Researcher: Let's work on a minibinder of 83 residues against a UPF0175 family protein from Heimdallarchaeum.
The target, possibly one domain of the full protein: MSSYYLMNEKEFIYVLAFLYQYLKKSTKEFINTTFLQKAIFFLSRGFPVLEKKLVFRPHRFGPHSYKLEEKILDALINEEILEEKIRSRDKIFFFTEEGKRLGKEAFNLLTEKEQKVIDWIVNQLIGLTLDELLALVYYTYDDMTVNSEIKKEIDSKRKKLALSLFQKEKITFEKASEIAGLSKDELKKIIDN
The starting binder: MSKLEKEKKKLEKYKEYFLKLYKKYGTDSELIEDIDSFFKNLYEFPQLFGGIHFENIFDDMYDIREEYFKDTYKDEIEKYEEQ
How does it sit?

Modeller: Helices 2 and 3 of the binder carry the contact. Binder Phe45, Leu48, Phe49, Phe54 and Ile57 cover a greasy patch around the target's Phe42, Trp120 and Leu136. Charged pairs flank it: binder Asp34 with target Lys52, Asp63 with Lys113, and Arg65 with Glu51. Both the structures and the verdicts on binding here are predicted, not measured, so whether any design really binds is unknown.

Researcher: Take Lys40→Arg/Glu44→Phe/Tyr68→Val. Lys40 forms a salt bridge with the target's Asp143, Glu44 lies against Tyr141, and Tyr68 covers Pro48 and Val49. Does the binder hold the target more or less avidly?

Modeller: Far less avidly, it seems, so the start remains the best design so far. The model finds no placement it trusts, so no new contacts can be read. Valine's smaller surface at 68 may contribute, but the three changes can't be separated.

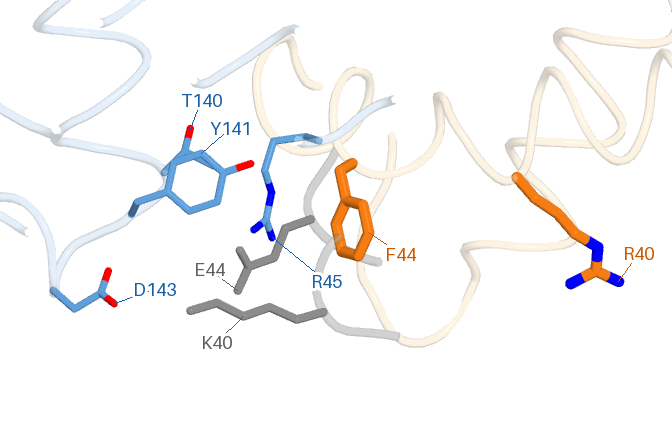
Binder changes Lys40→Arg and Glu44→Phe near target Arg45, Thr140, Tyr141 and Asp143, with the old side chains gray, the new ones orange and the target blue. Only one of the repeated predictions is pictured each time, with dashes for its possible hydrogen bonds; only those that persist from model to model count as bonds in the text.

Researcher: Next, Phe49→Gln/Gly50→Ser. Phe49 rests on the target's Phe42, Trp120, Gln124 and Leu136, and its backbone pairs with that of Thr172. Gly50 only grazes Thr172 and Lys175. Harmful or helpful?

Modeller: Harmful, apparently; the start is kept. Gln49 makes only faint contact with Trp120, Gln124 and residues 170 to 172 of the target, and Ser50 is no closer to Gln124 and Glu169. Binder Phe54 also comes off Trp120. Probably a polar side chain is a poor substitute for an aromatic ring on this greasy patch.

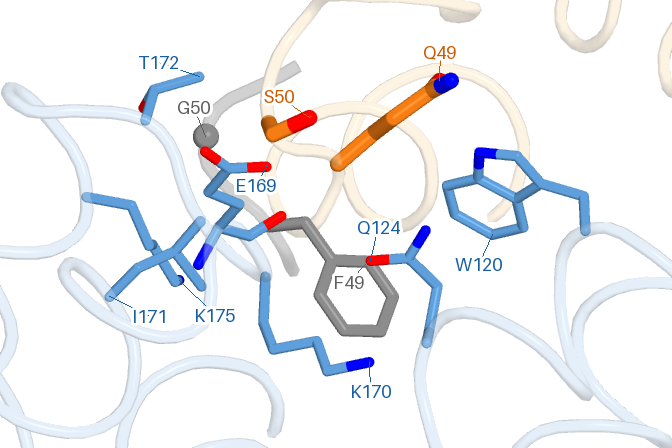
Binder changes Phe49→Gln and Gly50→Ser beside target Trp120, Gln124, Thr172 and Lys175.

Researcher: What about Lys6→Glu/Thr27→Ala/Arg65→Pro? Lys6 and Thr27 have no steady contact with the target. Arg65 bonds to the backbone of target Arg45, lies on Pro48 and forms a salt bridge with Glu51. Would the complex be more or less stable?

Modeller: Much less stable, by prediction, and the start stays in place. Again there is no dependable pose. The likeliest culprit is Pro65, which removes a charged side chain and fits badly within a helix, though it wasn't tried alone.

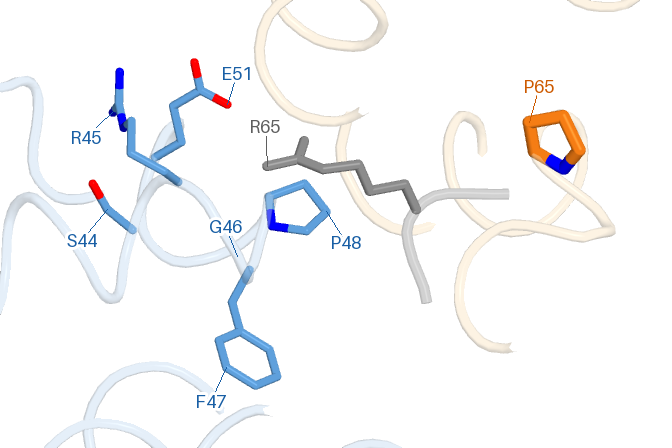
Binder change Arg65→Pro, laid onto the earlier design's pose, near target Arg45, Pro48 and Glu51.

Researcher: Then Asp34→Glu/Phe45→Tyr/Phe54→Leu. Asp34 pairs with the target's Lys52, Phe45 touches Arg45, Trp120 and Ile121, and Phe54 sits on Trp120. Is complex formation favoured or disfavoured?

Modeller: Strongly disfavoured, the predictions say; nothing is carried forward. The model can't place this variant reliably either. Each change looks mild on paper, and the contacts don't explain so large a drop.

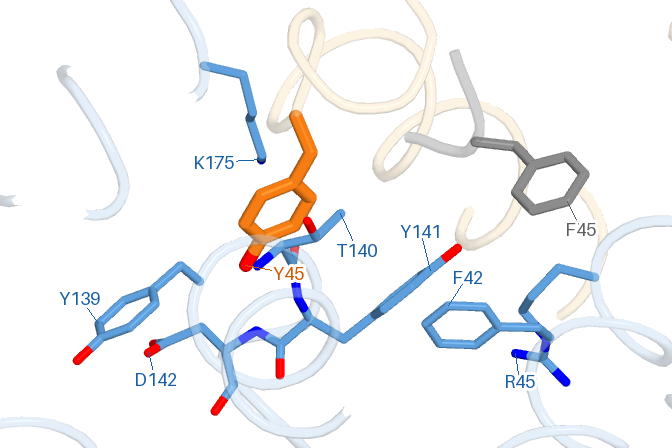
Binder change Phe45→Tyr, laid onto the earlier design's pose, near target Phe42, Arg45, Thr140 and Tyr141.

Researcher: Now Pro46→Leu/Ile64→Val. Pro46 has no steady contact, while Ile64 touches the target's Phe47, Lys113, Glu114 and Val117. Is this variant a weaker or stronger partner?

Modeller: Stronger, it appears, and both changes are carried forward. Leu46 still makes no steady contact. Val64 keeps all its neighbours but Val117, which binder Ile57 now reaches along with Lys116. Leu48 gains Tyr141, though the Lys40 salt bridge goes. Leucine suits a helix better than proline, which may help, but the pair came together.

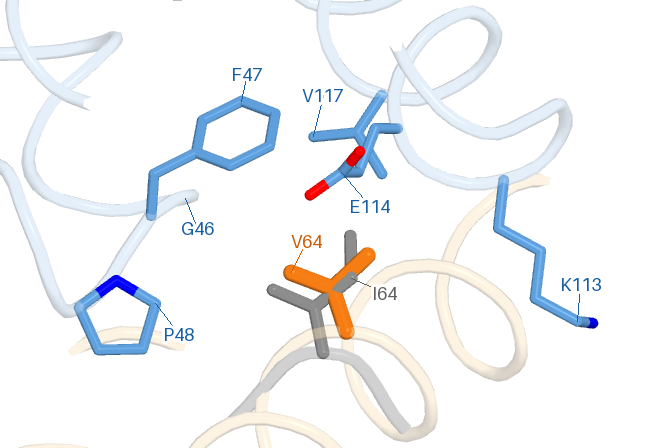
Binder change Ile64→Val near target Phe47, Lys113, Glu114 and Val117.

Researcher: On that design, try Phe45→Gln/Val64→Trp/Arg65→Ala. Phe45 now touches target Phe42, Arg45 and Trp120; Val64 and Arg65 sit as described. More avid binding, or less?

Modeller: Far less, it seems, so the best design so far is unchanged. Gln45 bonds to the backbone of target Phe42, and Trp64 adds Pro48 and a hydrogen bond to Glu114, yet Ala65 touches nothing steadily. Losing the charged side chain at 65 may outweigh those gains.

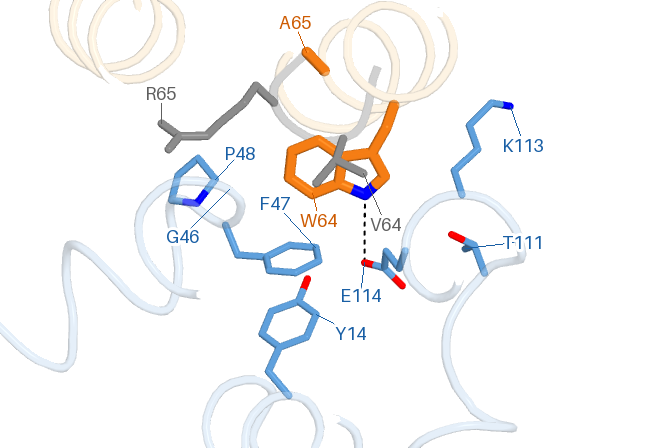
Binder changes Val64→Trp and Arg65→Ala near target Phe47, Pro48, Lys113 and Glu114.

Researcher: Leu4→Tyr/Ile57→Ala, then. Leu4 only brushes the target's Glu174; Ile57 lies against Lys116, Val117 and Trp120. Helpful or harmful?

Modeller: Very harmful, apparently, and neither change is kept. Tyr4 has no steady contact, and Ala57 holds on to Trp120 alone. Binder Leu48 also loses Leu136 and Tyr141. Alanine is probably too small to fill the space at 57.

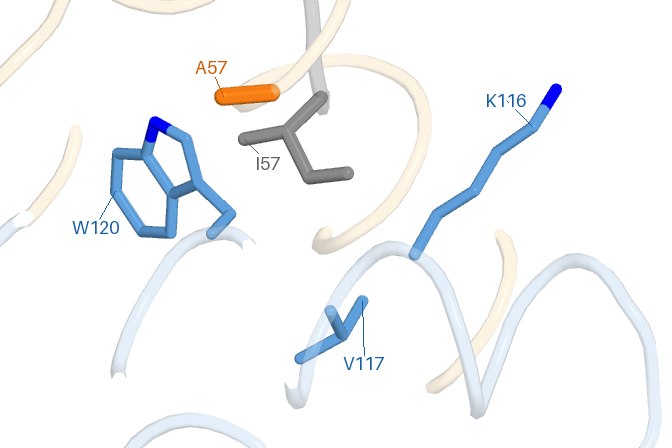
Binder change Ile57→Ala near target Lys116, Val117 and Trp120.

Researcher: Consider Asp34→Tyr/Asp60→Gln. Asp34 has its salt bridge with target Lys52, and Asp60 has one with Lys113 while also touching Lys116. Is the complex more or less stable?

Modeller: Much less stable, as modelled; the best design so far stands. Tyr34 lies on Lys52 without a salt bridge, and Gln60 has no steady contact. Losing the negative charge opposite Lys52 may matter, but the variant can't say which change did the harm.

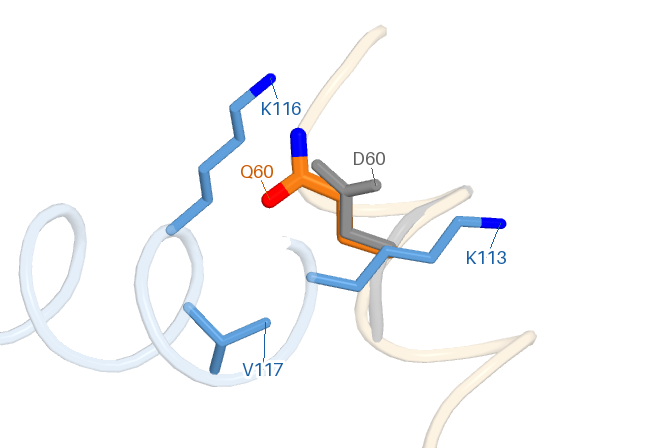
Binder change Asp60→Gln near target Lys113, Lys116 and Val117.

Researcher: And Asp34→Pro/Leu48→Arg? Leu48 nestles among the target's Phe42, Leu136, Thr140 and Tyr141. Does this favour the complex?

Modeller: No, formation is predicted to be strongly disfavoured, and the variant is dropped. Pro34 touches nothing steadily, and Arg48 keeps only Thr140. Binder Ser37 and Asn41 lose their contacts with Glu51 and Arg45 respectively. A charged side chain at 48 is likely unwelcome in such greasy surroundings.

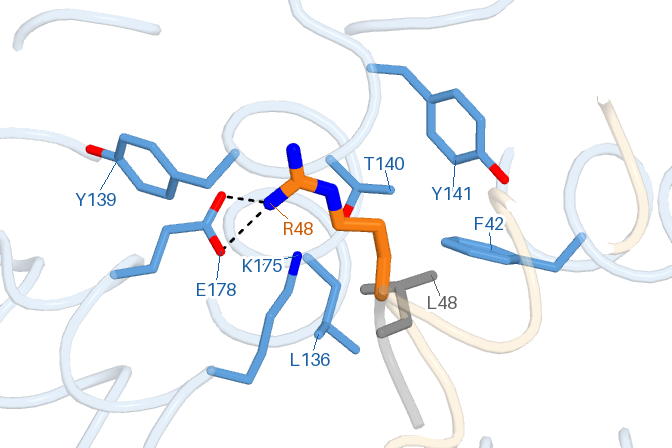
Binder change Leu48→Arg near target Phe42, Leu136, Thr140 and Tyr141.

Researcher: Asp34→Thr/Gly50→Asn/Arg65→Ile is next. Asp34 and Arg65 still have their salt bridges with target Lys52 and Glu51, and Gly50 grazes Thr172. Weaker partner or stronger?

Modeller: Weaker, it appears, so these changes are set aside. Thr34 hydrogen-bonds to Lys52, and Asn50 settles against Thr172. Ile65 keeps Pro48 but loses Glu51 and the backbone of Arg45, since a greasy side chain can't replace those polar links. That loss is a plausible cause, not an isolated one.

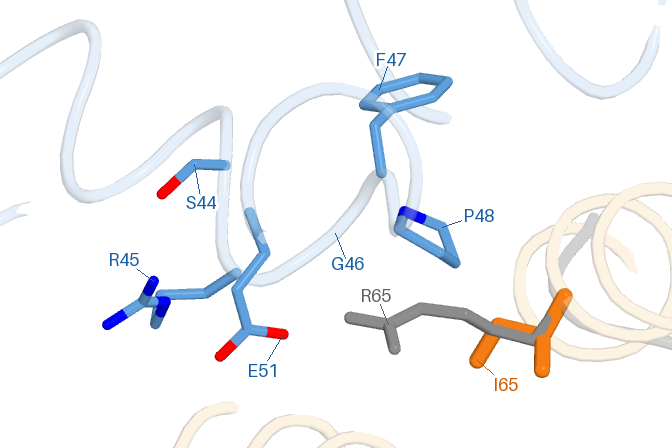
Binder change Arg65→Ile near target Arg45, Pro48 and Glu51.

Researcher: What of Phe49→Lys/Ile57→Thr? Phe49 now covers target Trp120 and Gln124, and Ile57 touches Lys116, Val117 and Trp120. Is binding more or less avid?

Modeller: Far less avid, by prediction, and the best design so far holds. No trustworthy pose emerges. Both changes put polar groups where greasy side chains had covered Trp120, which probably hurts.

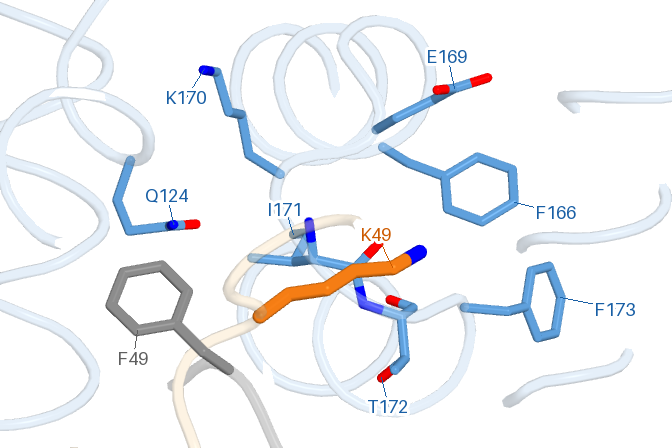
Binder change Phe49→Lys, laid onto the earlier design's pose, near target Gln124, Lys170, Ile171 and Thr172.

Researcher: Gln47→Arg/Asp63→Ser/Tyr68→Arg: Gln47 makes slight contact with the target's Thr140 and Lys175, Asp63 has a salt bridge with Lys113, and Tyr68 covers Pro48 and Val49. Harm or help?

Modeller: Harm, apparently; none of the three is adopted. Arg47 gains a salt bridge with Glu178 and a bond to the backbone of Thr140, but sits near the like-charged Lys175. Ser63 keeps only a hydrogen bond to Lys113, and Arg68 loses Pro48. The new links seemingly don't repay what is given up at 63 and 68.

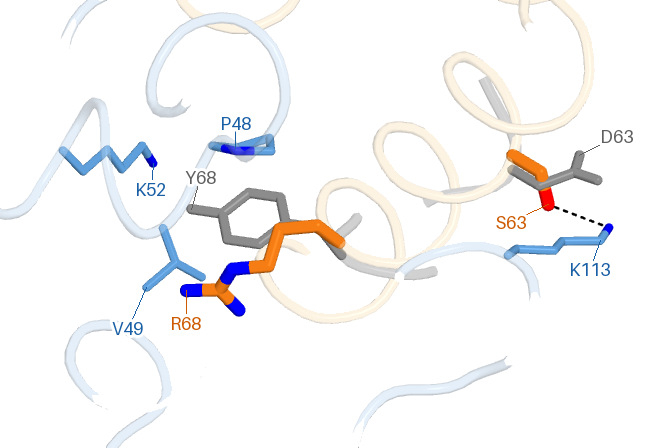
Binder changes Asp63→Ser and Tyr68→Arg near target Pro48, Val49 and Lys113.

Researcher: Try Glu44→Asn/Phe45→Leu/Asp60→Ala. Glu44 lies on target Tyr141, Phe45 on Phe42, Arg45 and Trp120, and Asp60 on Lys113 and Lys116, with a salt bridge to the former. More stable or less?

Modeller: More stable, as predicted, and all three changes join the best design so far. Asn44 stays on Tyr141, Leu45 keeps Arg45 and Trp120, and Ala60 still touches both lysines without the salt bridge. Binder Phe49 regains Leu136. These contacts don't clearly explain the gain, but the charge at 60 looks dispensable.

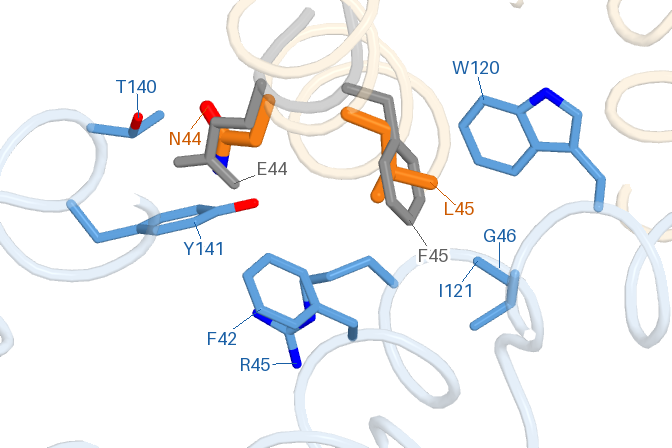
Binder changes Glu44→Asn and Phe45→Leu near target Phe42, Arg45, Trp120 and Tyr141.

Researcher: From there, Ser37→Ile/Val64→Ser. Ser37 hydrogen-bonds to the target's Glu51, and Val64 touches Phe47 and Glu114. Is the complex favoured?

Modeller: Strongly disfavoured, it is predicted, so both are rejected. Ile37 has only slight contact with Glu51, and Ser64 little more with Gly46 and Phe47. The swap seems to put a greasy side chain by an acid and a polar one by an aromatic ring.

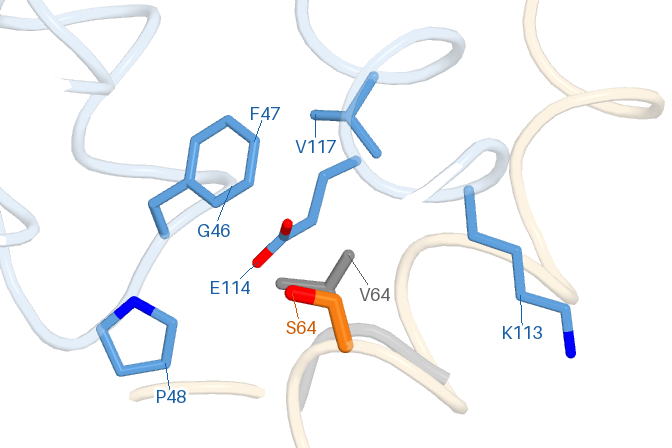
Binder change Val64→Ser near target Gly46, Phe47, Lys113 and Glu114.

Researcher: Now Asn41→Tyr/Asn44→Glu/Gln47→Ser, which restores the original residue at 44. Asn41 lies on target Arg45 and bonds to Glu51, Asn44 touches Tyr141, and Gln47 grazes Lys175. Stronger or weaker?

Modeller: Much weaker, it appears; the best design so far is untouched. Tyr41 stays on Arg45 but loses Glu51, while positions 44 and 47 keep their old neighbours. Binder Ile52 comes away from Ile171 and Thr172. The lost bond at 41 may contribute, though it hardly explains the whole drop.

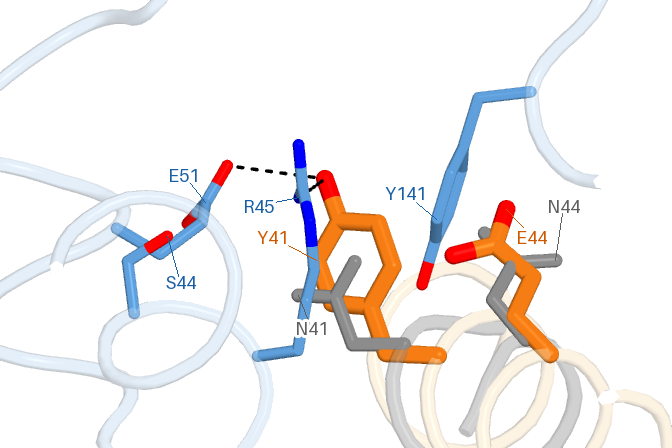
Binder changes Asn41→Tyr and Asn44→Glu near target Arg45, Glu51 and Tyr141.

Researcher: Asn41→Lys/Val64→Ile/Arg65→Pro brings back isoleucine at 64 and proline at 65. Asn41 and Val64 sit as before; Arg65 bonds to the backbone of target Arg45 and Gly46 and lies on Pro48. How avid is it?

Modeller: Far less avid, it seems, so it goes no further. No reliable pose appears. Both variants with Pro65 fare very badly, which fits proline being a poor guest in this helix, though each had companions.

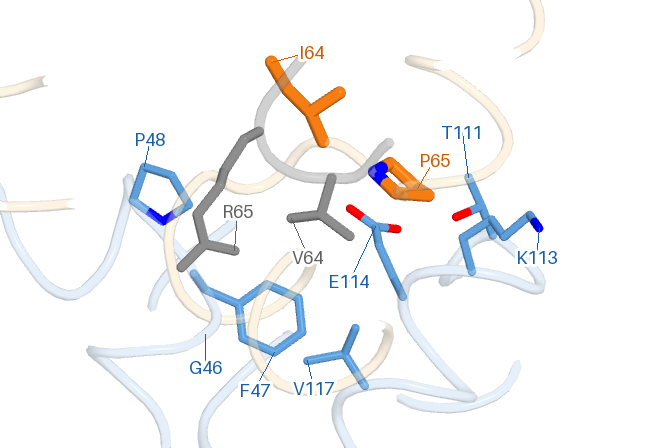
Binder changes Val64→Ile and Arg65→Pro, laid onto the earlier design's pose, near target Phe47, Pro48 and Glu114.

Researcher: How about Ile52→Met/Ile57→Val/Arg65→Lys? Ile52 touches target Ile171 and Thr172, Ile57 touches Lys116, Val117 and Trp120, and Arg65 is as just described. Helpful or harmful?

Modeller: Helpful, apparently, and all three are carried forward. Met52 adds Glu169 to its contacts, Val57 keeps Val117 and Trp120, and Lys65 keeps Pro48 and its bond to the backbone of Arg45. Binder Leu45 regains Phe42. Methionine's longer side chain may help at 52, but no change was tested alone.

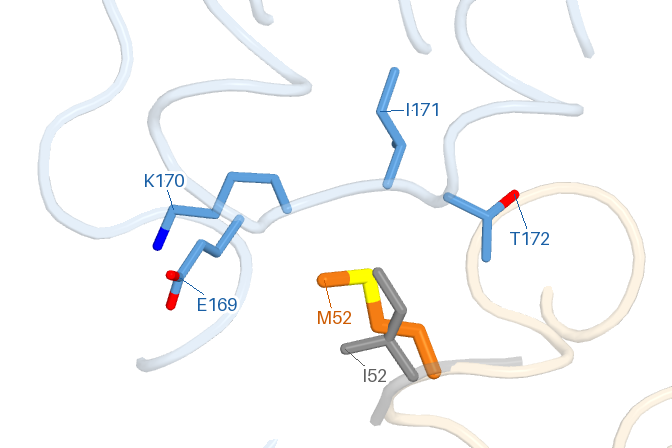
Binder change Ile52→Met near target Glu169, Lys170, Ile171 and Thr172.

Researcher: Phe38→Ile/Asn56→Gly/Val57→Leu, on that design. Phe38 lies on target Pro48, the backbone of Asn56 bonds to Lys116, and Val57 touches Val117 and Trp120. More stable or less?

Modeller: Much less stable, by prediction, and the changes are discarded. Ile38 has no steady contact, Gly56 merely grazes Lys116, and Leu57 keeps only Trp120. The backbone bond from binder His53 to Trp120 also goes. Glycine's flexibility may loosen the start of helix 3, but the cause isn't isolated.

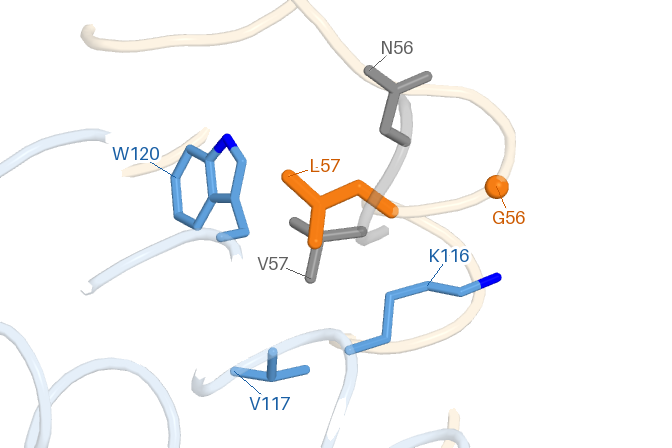
Binder changes Asn56→Gly and Val57→Leu near target Lys116, Val117 and Trp120.

Researcher: So which design comes out on top?

Modeller: The one carrying Glu44→Asn/Leu45 for Phe/Pro46→Leu/Ile52→Met/Ile57→Val/Asp60→Ala/Ile64→Val/Arg65→Lys. It is predicted to bind far better than the start, with a confidently modelled interface.
Its sequence: MSKLEKEKKKLEKYKEYFLKLYKKYGTDSELIEDIDSFFKNLYNLLQLFGGMHFENVFDAMYDVKEEYFKDTYKDEIEKYEEQ

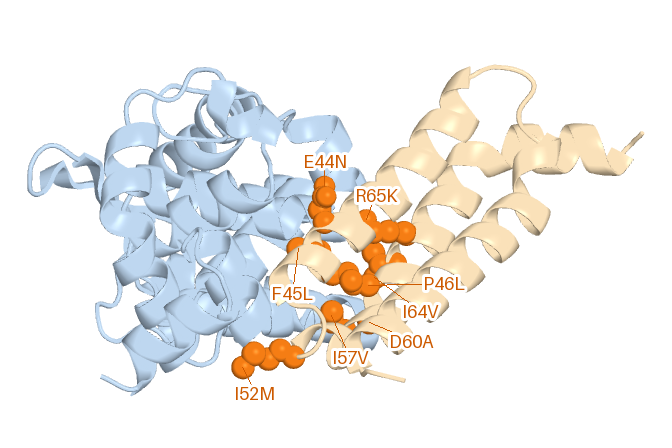
The whole complex, target pale blue and binder pale orange, with the side chains that differ from the start as orange spheres.

Researcher: What does this target want from a binder?

Modeller: The predictions favor greasy side chains over the patch around target Phe42, Trp120 and Leu136: leucine at 45 and 48, phenylalanine at 49 and 54, and valine at 57. Polar replacements at 49 fare badly in both variants that have them, and arginine at 48 sits in another poor one. At 57, alanine, threonine and leucine all appear in losing sets. Valine also suits 64, beside Phe47, and methionine suits 52, by Ile171.

Around the edge, polarity pays. Keep Asp34 facing Lys52, Asp63 facing Lys113, and Ser37 and Asn41 near Glu51. Every replacement tried at these four positions comes with a predicted loss, though always in company. Position 65 favors a long, basic side chain: lysine serves, while alanine, isoleucine and proline do not. Keep aromatic rings at 38 and 68 against Pro48. Asp60 seems free to become alanine.

Avoid proline at 34 or 65, charge at 48 or 49, and serine at 64. Since the changes always came in groups, each of these preferences is a lead to test singly, not a settled rule.